A nanobody against a YjfA family protein from Fictibacillus

A surface that mixes aromatic rings with polar and charged groups asks a binder to cover the nonpolar parts while compensating any polar group it strips of water. The site on this target, a YjfA family protein from Fictibacillus, posed that problem across a stretch of strands and adjoining loops.

Target sequence: MRWSTGCSKDARTVRSVDIVCEETDLVRGEVYIRHSNKCHASWAQVYFGFPLEKGETGNAEIRQFDSHKIFMRLYDCASPGGNGKVSPGQLSCYSAMVNNPAGNYARAQGVWSKNGIYFWGFGNTSYY

Starting nanobody sequence: QVQLQESGGGLVQPGGSLRLSCAASGSTSSILARGWYRQPPGKQREWVATIWKSGRKFYADSVKGRFAISRDNAKNTVYLQMNDLKPEDTAVYYCNAMTHEGESWGQGTQVTVSS

The predicted pose of the binder on its target:
């Protein structure tokens, strides 16, 4: 899967939501579904508004569904084709791509992990 | 591609004020966030302030209450108003822009706070 030379050239953001810590209502970043019509592919990307600090990590998860909205697979930033989870000092990452032709669906989840708690904050998009 | 150019740096006395500007050109509609970083002499670059596309603003603890980030979308420019400057604010100040394709950085502008 070649992210930078093909599918990203016609990519658009088709869904976005905030990544929020539910206890504090702190908005830390956003998660996006990026989609390429030419590649019939979707992926997740997260952006954190300022660099992650010690004890924090970030992730973007893309979930693929068939035409009946039955779950097929999950990829994240650490999957082959992604660029690794967000580490302290960094701002963003993207997941591997899933196939998403017309009639199929995808959802993204952004994750902000802190102090050993994976879901310190999160956001879930609607289906695309 | 996003290109960034800082201006407004200079020499100022302690307690003084400066306003930095960062003009953006190129694919500016793709920018998700704009920020300011600084590199003090002999130290690593450190984050100062961010303004998100939504207008939400964030500040490092060391500058809260003294610095204010703002923007003029018509001019594709962000500003950093620096008040009550201290010698430890001496640094090269860099602006940055985050897009879906990554970060772009300016060349930097020197701020020196000295009597």
């Amino acid at each position: 899967m070649r992210w930078s030379t093909g599918c990203s050239k016609d990519a658009r953001t088709v869904r976005s939501v905030d990544i929020v810590c539910e206890e504090t209502d702190l908005v830390r970043g956003e998660v996006y579904i990026r989609h390429s019509n030419k590649c019939h592919a979707s992926w997740a990307q997260v952006y954190f508004g300022f660099p992650l600090e010690k004890g924090e990590t970030g992730n973007a998860e893309i979930r693929q569904f068939d035409s009946h909205k039955i779950f097929m697979r999950l990829y994240d930033c650490a999957s082959p084709g992604g660029n690794g989870k967000v580490s302290p000092g960094q701002l963003s990452c993207y997941s591997a791509m899933v196939n998403n032709p017309a009639g199929n669906y995808a959802r993204a989840q952004g994750v902000w992990s802190k102090n050993g708690i994976y879901f310190w904050g999160f956001g879930n998009t609607s289906y695309y | 591609q996003v290109q960034l150019q800082e201006s407004g740096g200079g020499l100022v006395q302690p307690g003084g004020s400066l306003r930095l500007s960062c003009a953006a050109s190129g694919s500016t509609s793709s920018i998700l966030a704009r920020g300011w970083y600084r590199q003090p002499p002999g130290k690593q670059r450190e984050w100062v302030a961010t303004i998100w596309k939504s207008g939400r603003k964030f500040y490092a603890d060391s500058v809260k209450g003294r610095f204010a980030i703002s923007r003029d979308n018509a001019k594709n420019t962000v500003y950093l108003q620096m008040n009550d400057l201290k010698p430890e604010d001496t640094a090269v100040y860099y602006c940055n822009a985050m897009t879906h394709e990554g970060e772009s950085w300016g060349q930097g502008t020197q701020v020196t706070v000295s009597s």

All structures and outcomes described here were computed, and none was tested by experiment. Residues are numbered sequentially along each chain, without an antibody numbering scheme. Each variant was made from the best design so far, called the template.

The first variant changed Met98 to Tyr in the binder's CDR3 loop, where methionine lay against target Tyr47 and Leu91. It was predicted to perform worse than the template. Tyrosine hydrogen-bonded to target Gln45 and Ser92 but left Leu91, and binder Leu32 lost contact with target Tyr47. The new bonds apparently did not repay the disturbed packing, and methionine stayed.

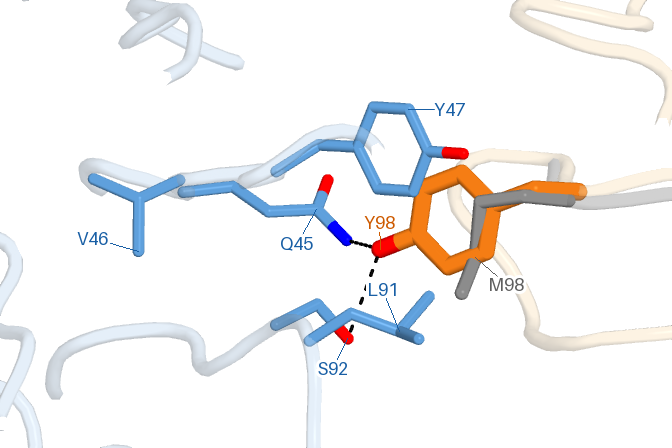
Met98 to Tyr, with the old side chain in gray, the new one in orange, and target residues including Gln45, Tyr47, Leu91 and Ser92 in blue. Each close-up shows one of several predicted models, with close polar atoms joined by dashes; some don't hold up in repeat predictions, and the text doesn't count them.

Thr28 to Val and Leu32 to Val in CDR1 were combined with His100 to Phe in CDR3. Thr28 had no lasting contact, Leu32 touched target Tyr32 and Tyr47, and His100 lay against target Tyr32, Arg34 and Gln45, hydrogen-bonding to Thr13 and Gln45. Predicted binding improved, and this variant became the template. Val28 still made no lasting contact, and Val32 kept leucine's partners. Phe100 gave up the side-chain hydrogen bonds, kept a backbone bond to target Gln45 and reached Tyr47. Better aromatic packing is a plausible reason, although no mutation was tested alone.

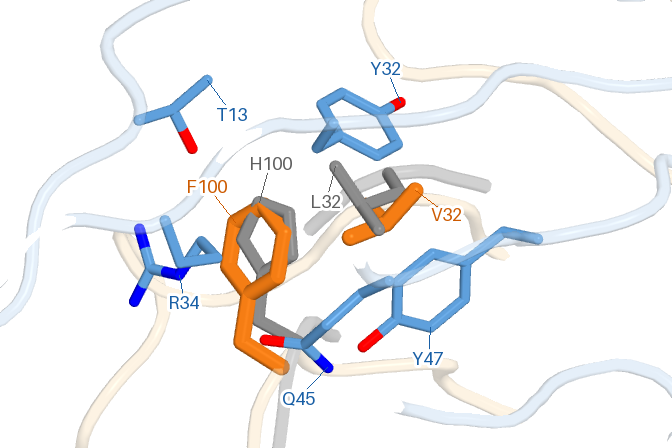
His100 to Phe and Leu32 to Val beside target Thr13, Tyr32, Arg34, Gln45 and Tyr47.

Binder Phe100 to Ser replaced the ring resting on target Tyr32, Arg34 and Tyr47. The mutation was computed to be strongly unfavorable, and the binder could no longer be placed reliably on the target. Serine was probably too small and polar to cover this patch.

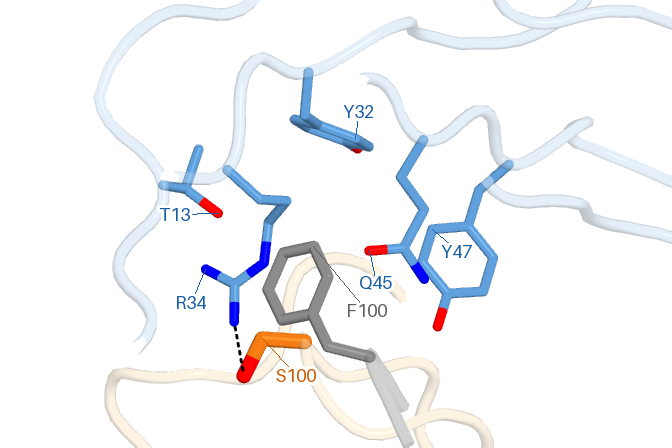
Phe100 to Ser with target Tyr32, Arg34 and Tyr47.

Binder Met98 to Lys altered the side chain touching target Tyr47 and Leu91. This sequence was predicted to bind far more loosely than the template. No dependable arrangement of the complex emerged, but burying a charge against those largely nonpolar neighbors would likely be costly.

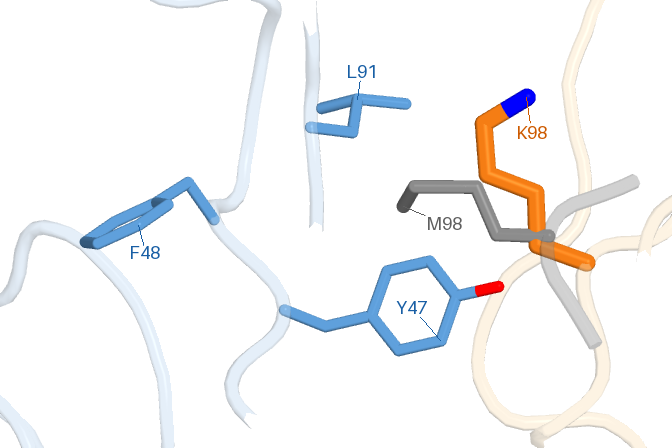
Met98 to Lys with target Tyr47, Phe48 and Leu91.

Binder Phe100 to Leu put an aliphatic group where the ring met target Tyr32, Arg34 and Tyr47. It was predicted to leave a poorer binder than the template. Leucine preserved those contacts and the backbone bond to target Gln45, suggesting that a flat ring made better use of the same neighbors.

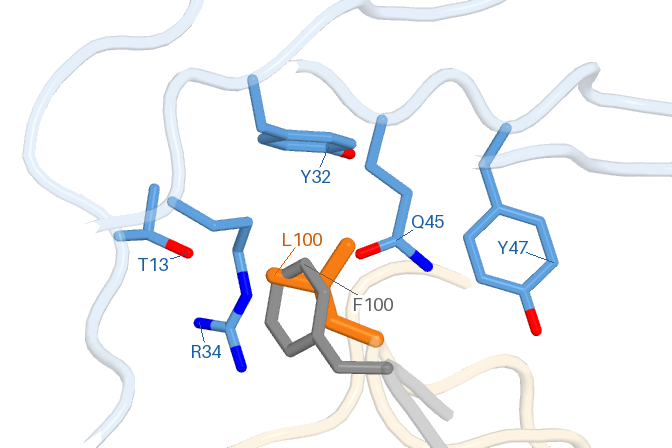
Phe100 to Leu with target Tyr32, Arg34, Gln45 and Tyr47.

Binder Phe100 to Tyr added a hydroxyl to the ring on that same patch. Relative to the template, it weakened the modelled association. Tyrosine retained the packing and added a hydrogen bond to target Thr13 and a backbone bond to Tyr47. Removing water from the hydroxyl may have cost more than these bonds returned, and phenylalanine was kept.

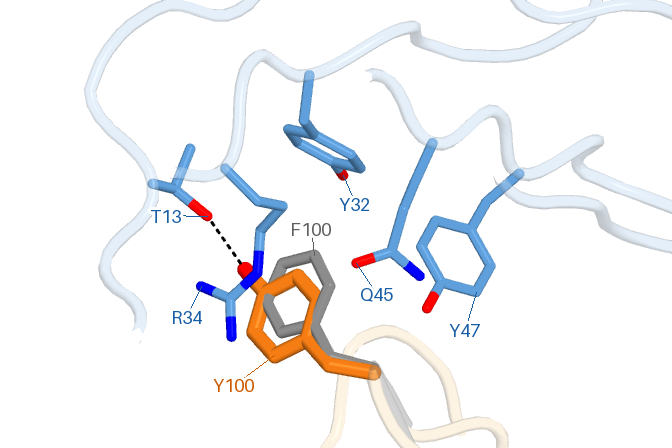
Phe100 to Tyr with target Thr13, Tyr32, Arg34 and Tyr47.

The next variant joined binder Val32 to Pro with two CDR2 mutations, Thr50 to Val and Trp52 to Tyr. Val32 touched target Tyr32 and Tyr47, Thr50 hydrogen-bonded to the backbone of target Gly49, and Trp52 covered target Glu30, Tyr47, Phe48 and Gly49. The variant was predicted to perform far worse than the template, and its position on the target was uncertain. Proline may have distorted CDR1, and valine lacked threonine's bonding hydroxyl, but the three effects could not be separated.

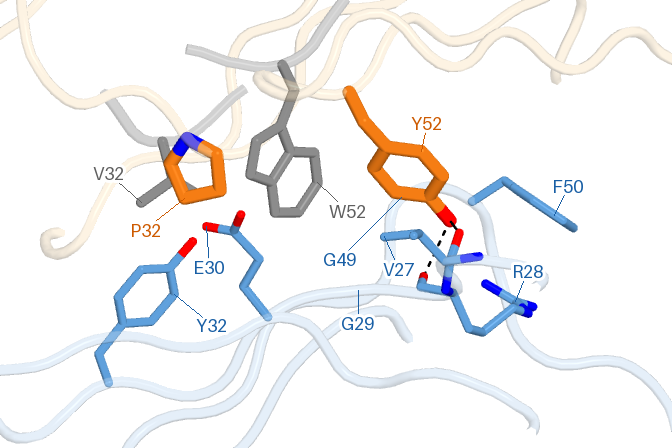
Trp52 to Tyr and Val32 to Pro with target Glu30, Tyr32, Gly49 and nearby residues.

Binder Trp52 to Phe changed only the ring over target Glu30, Tyr47, Phe48 and Gly49. Computed binding improved, and the mutation entered the template. Phenylalanine kept the same partners, while binder Ser54 gained a hydrogen bond to target Glu30 and binder Phe58 reached target Val27 and Arg28. The smaller ring probably let CDR2 settle closer.

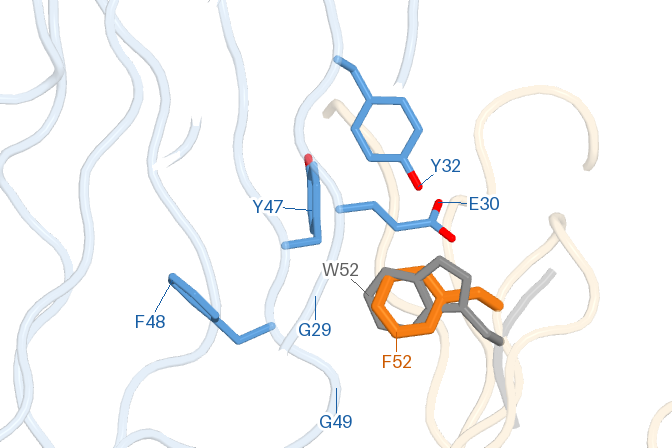
Trp52 to Phe with target Glu30, Tyr47, Phe48 and Gly49.

Binder Phe58 to Gln replaced a CDR2 ring spanning target Val27, Arg28, Gly49 and Phe50. The prediction was strongly unfavorable. Glutamine made only a hydrogen bond to the backbone of target Val27. Binder Tyr37 took over from binder Trp47 at target Pro51, and binder Phe52 lost target Tyr47 and Phe48. The ring at position 58 thus seemed to support its neighbors' packing as well as its own.

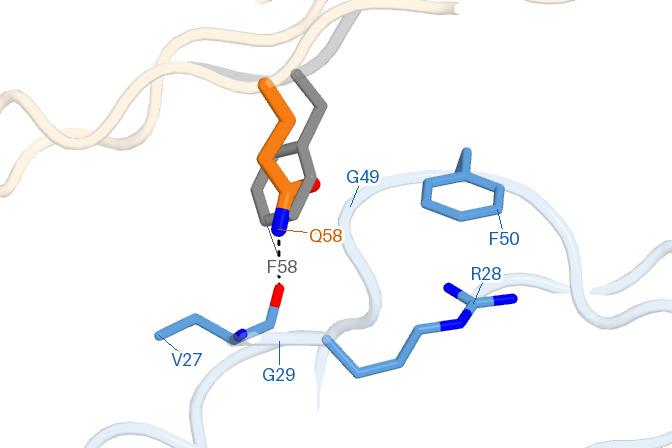
Phe58 to Gln with target Val27, Arg28, Gly49 and Phe50.

Binder Ser54 to Asp changed the residue hydrogen-bonded to target Glu30. The resulting sequence was expected to bind more loosely than the template. Its carboxylate sat close to target Asp18 and Glu30, making charge repulsion the likely cause.

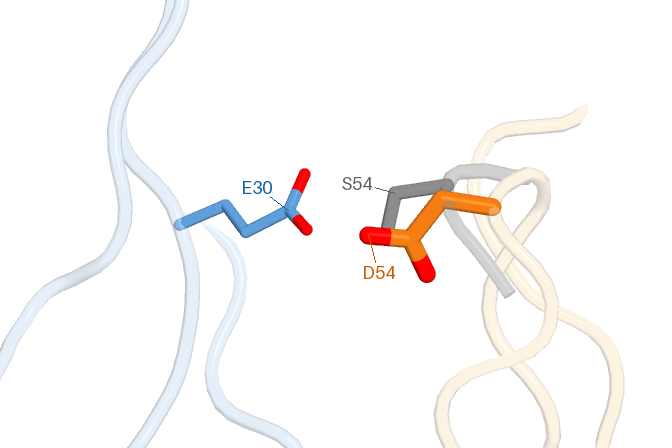
Ser54 to Asp beside target Glu30.

Thr50 to Ser, Ser54 to Met and Phe100 to Tyr were then made together in the binder. Thr50 touched and hydrogen-bonded to target Gly49, Ser54 bonded to target Glu30, and Phe100 rested on target Tyr32, Arg34, Gln45 and Tyr47. The combination was predicted to give a far poorer binder. Ser50 kept the bond but lost the packing, Met54 only grazed target Glu30, and Tyr100 again bonded to target Thr13. Tyrosine alone had done less harm, so one or both of the other mutations probably added to the loss.

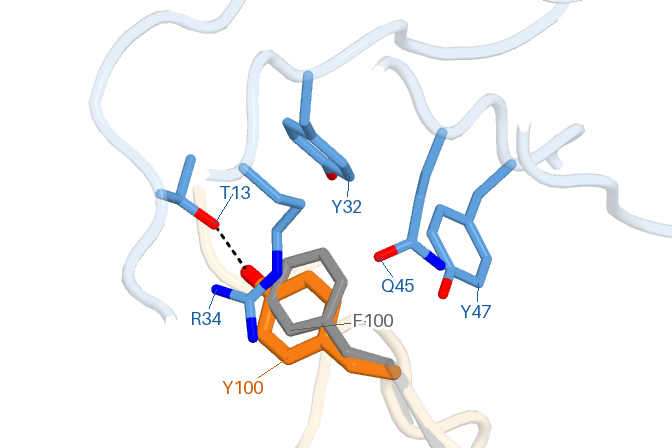
Phe100 to Tyr with target Thr13, Tyr32, Arg34, Gln45 and Tyr47.

Another binder variant carried Phe52 to Asp, Arg56 to Ile and Glu101 to Phe. Phe52 covered target Glu30 and Tyr47 through Gly49, Arg56 formed a salt bridge with target Asp18 and touched Val27, and Glu101 met target Trp3. Together the mutations weakened the predicted association. Asp52 lay near target Glu30, Ile56 retained only target Val27, and Phe101 touched target Ser8. Exchanging ring packing for like-charge repulsion may have contributed, though no single cause was isolated.

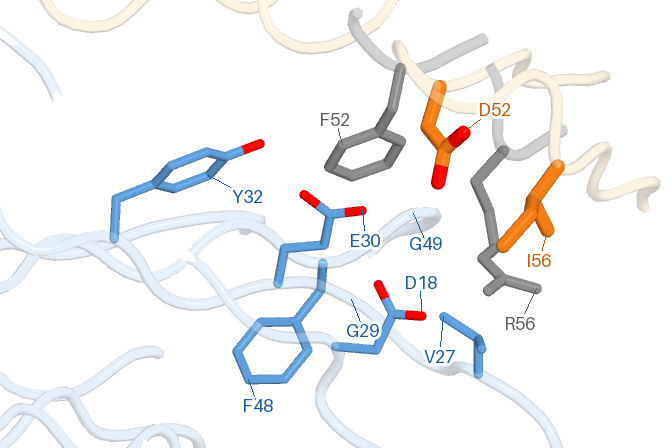
Phe52 to Asp and Arg56 to Ile with target Asp18, Val27, Glu30 and Gly49.

Binder Ser54 to Ala removed the hydroxyl bonded to target Glu30. The variant was predicted to perform on par with the template, which was retained. Alanine scarcely reached that glutamate, so the hydrogen bond appeared to be worth little overall.

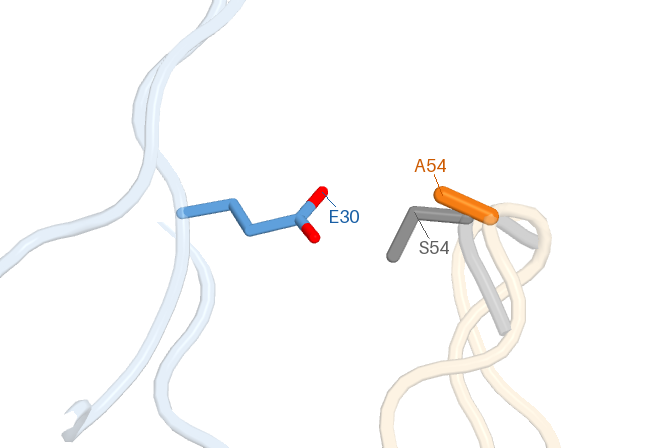
Ser54 to Ala beside target Glu30.

Binder Arg56 to Asn replaced the CDR2 residue that paired with target Asp18 and leaned on Val27. Modelled binding improved, and the variant became the template. Asparagine hydrogen-bonded to both target Asp18 and Glu30. A short amide bridging these acids may have been cheaper to immobilize and dehydrate than a long, charged arginine.

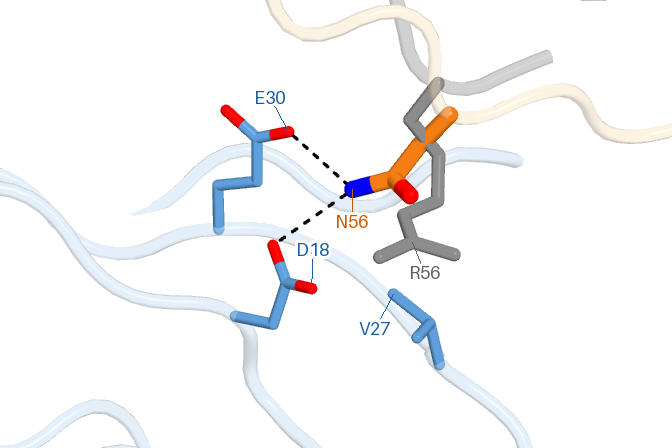
Arg56 to Asn with target Asp18, Val27 and Glu30.

Val32 to Ile, Phe52 to Ile and Ser54 to His were combined in the binder. Val32 touched target Tyr32 and Tyr47, Phe52 covered target Glu30 and Tyr47 through Gly49, and Ser54 bonded to target Glu30. The set was computed to be strongly unfavorable. Ile32 kept its partners, Ile52 traded target Phe48 and Gly49 for Gly29, and His54 bonded to target Ser16, Asp18 and Glu30. Elsewhere in the binder, Asn56 lost its bond to target Glu30, Met98 left target Leu91, and Phe100 lost its backbone bond to target Gln45. These scattered losses suggested a shifted interface, which could not be assigned to any one mutation.

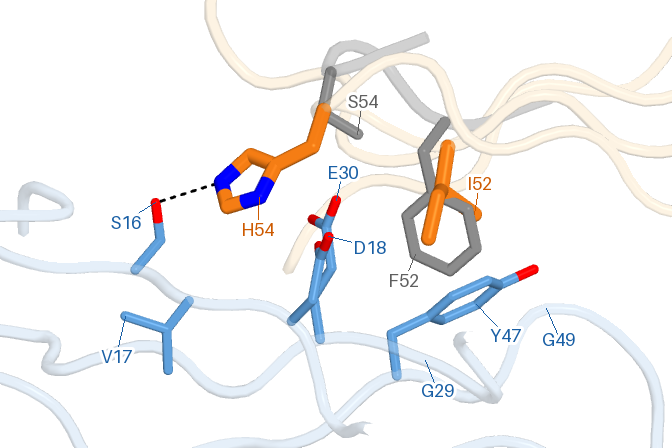
Phe52 to Ile and Ser54 to His with target Ser16, Asp18, Gly29, Glu30 and Tyr47.

The best design overall carried Thr28 to Val, Leu32 to Val, Trp52 to Phe, Arg56 to Asn and His100 to Phe. It was predicted to bind far better than the starting nanobody, through a confidently modelled interface.

Final nanobody sequence: QVQLQESGGGLVQPGGSLRLSCAASGSVSSIVARGWYRQPPGKQREWVATIFKSGNKFYADSVKGRFAISRDNAKNTVYLQMNDLKPEDTAVYYCNAMTFEGESWGQGTQVTVSS

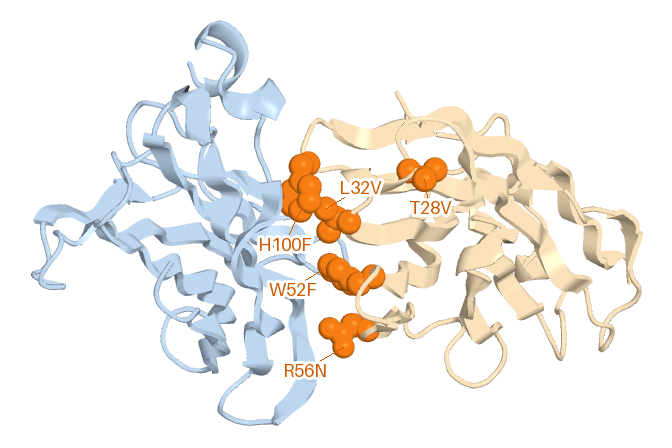
The whole final complex, with the target in pale blue, the binder in pale orange and the side chains that differ from the start as orange spheres.

Against this target, the predictions favored well-fitted nonpolar side chains around its Tyr32, its Leu91 and its segment from Tyr47 to Pro51. In the binder, that meant phenylalanine at positions 52, 58 and 100 and methionine at 98. Binder Val32, Trp47 and Thr50 added packing, and Thr50, Thr99 and Phe100 made hydrogen bonds involving backbone atoms, though these supporting contacts were not tested singly. Facing target Asp18 and Glu30, the predictions preferred compact neutral residues, with asparagine at binder position 56 and either serine or alanine at 54. They disfavored acids near that acidic pair, lysine or tyrosine at 98, and serine, leucine or tyrosine at 100. Extra hydrogen bonds did not rescue variants that disturbed the central packing.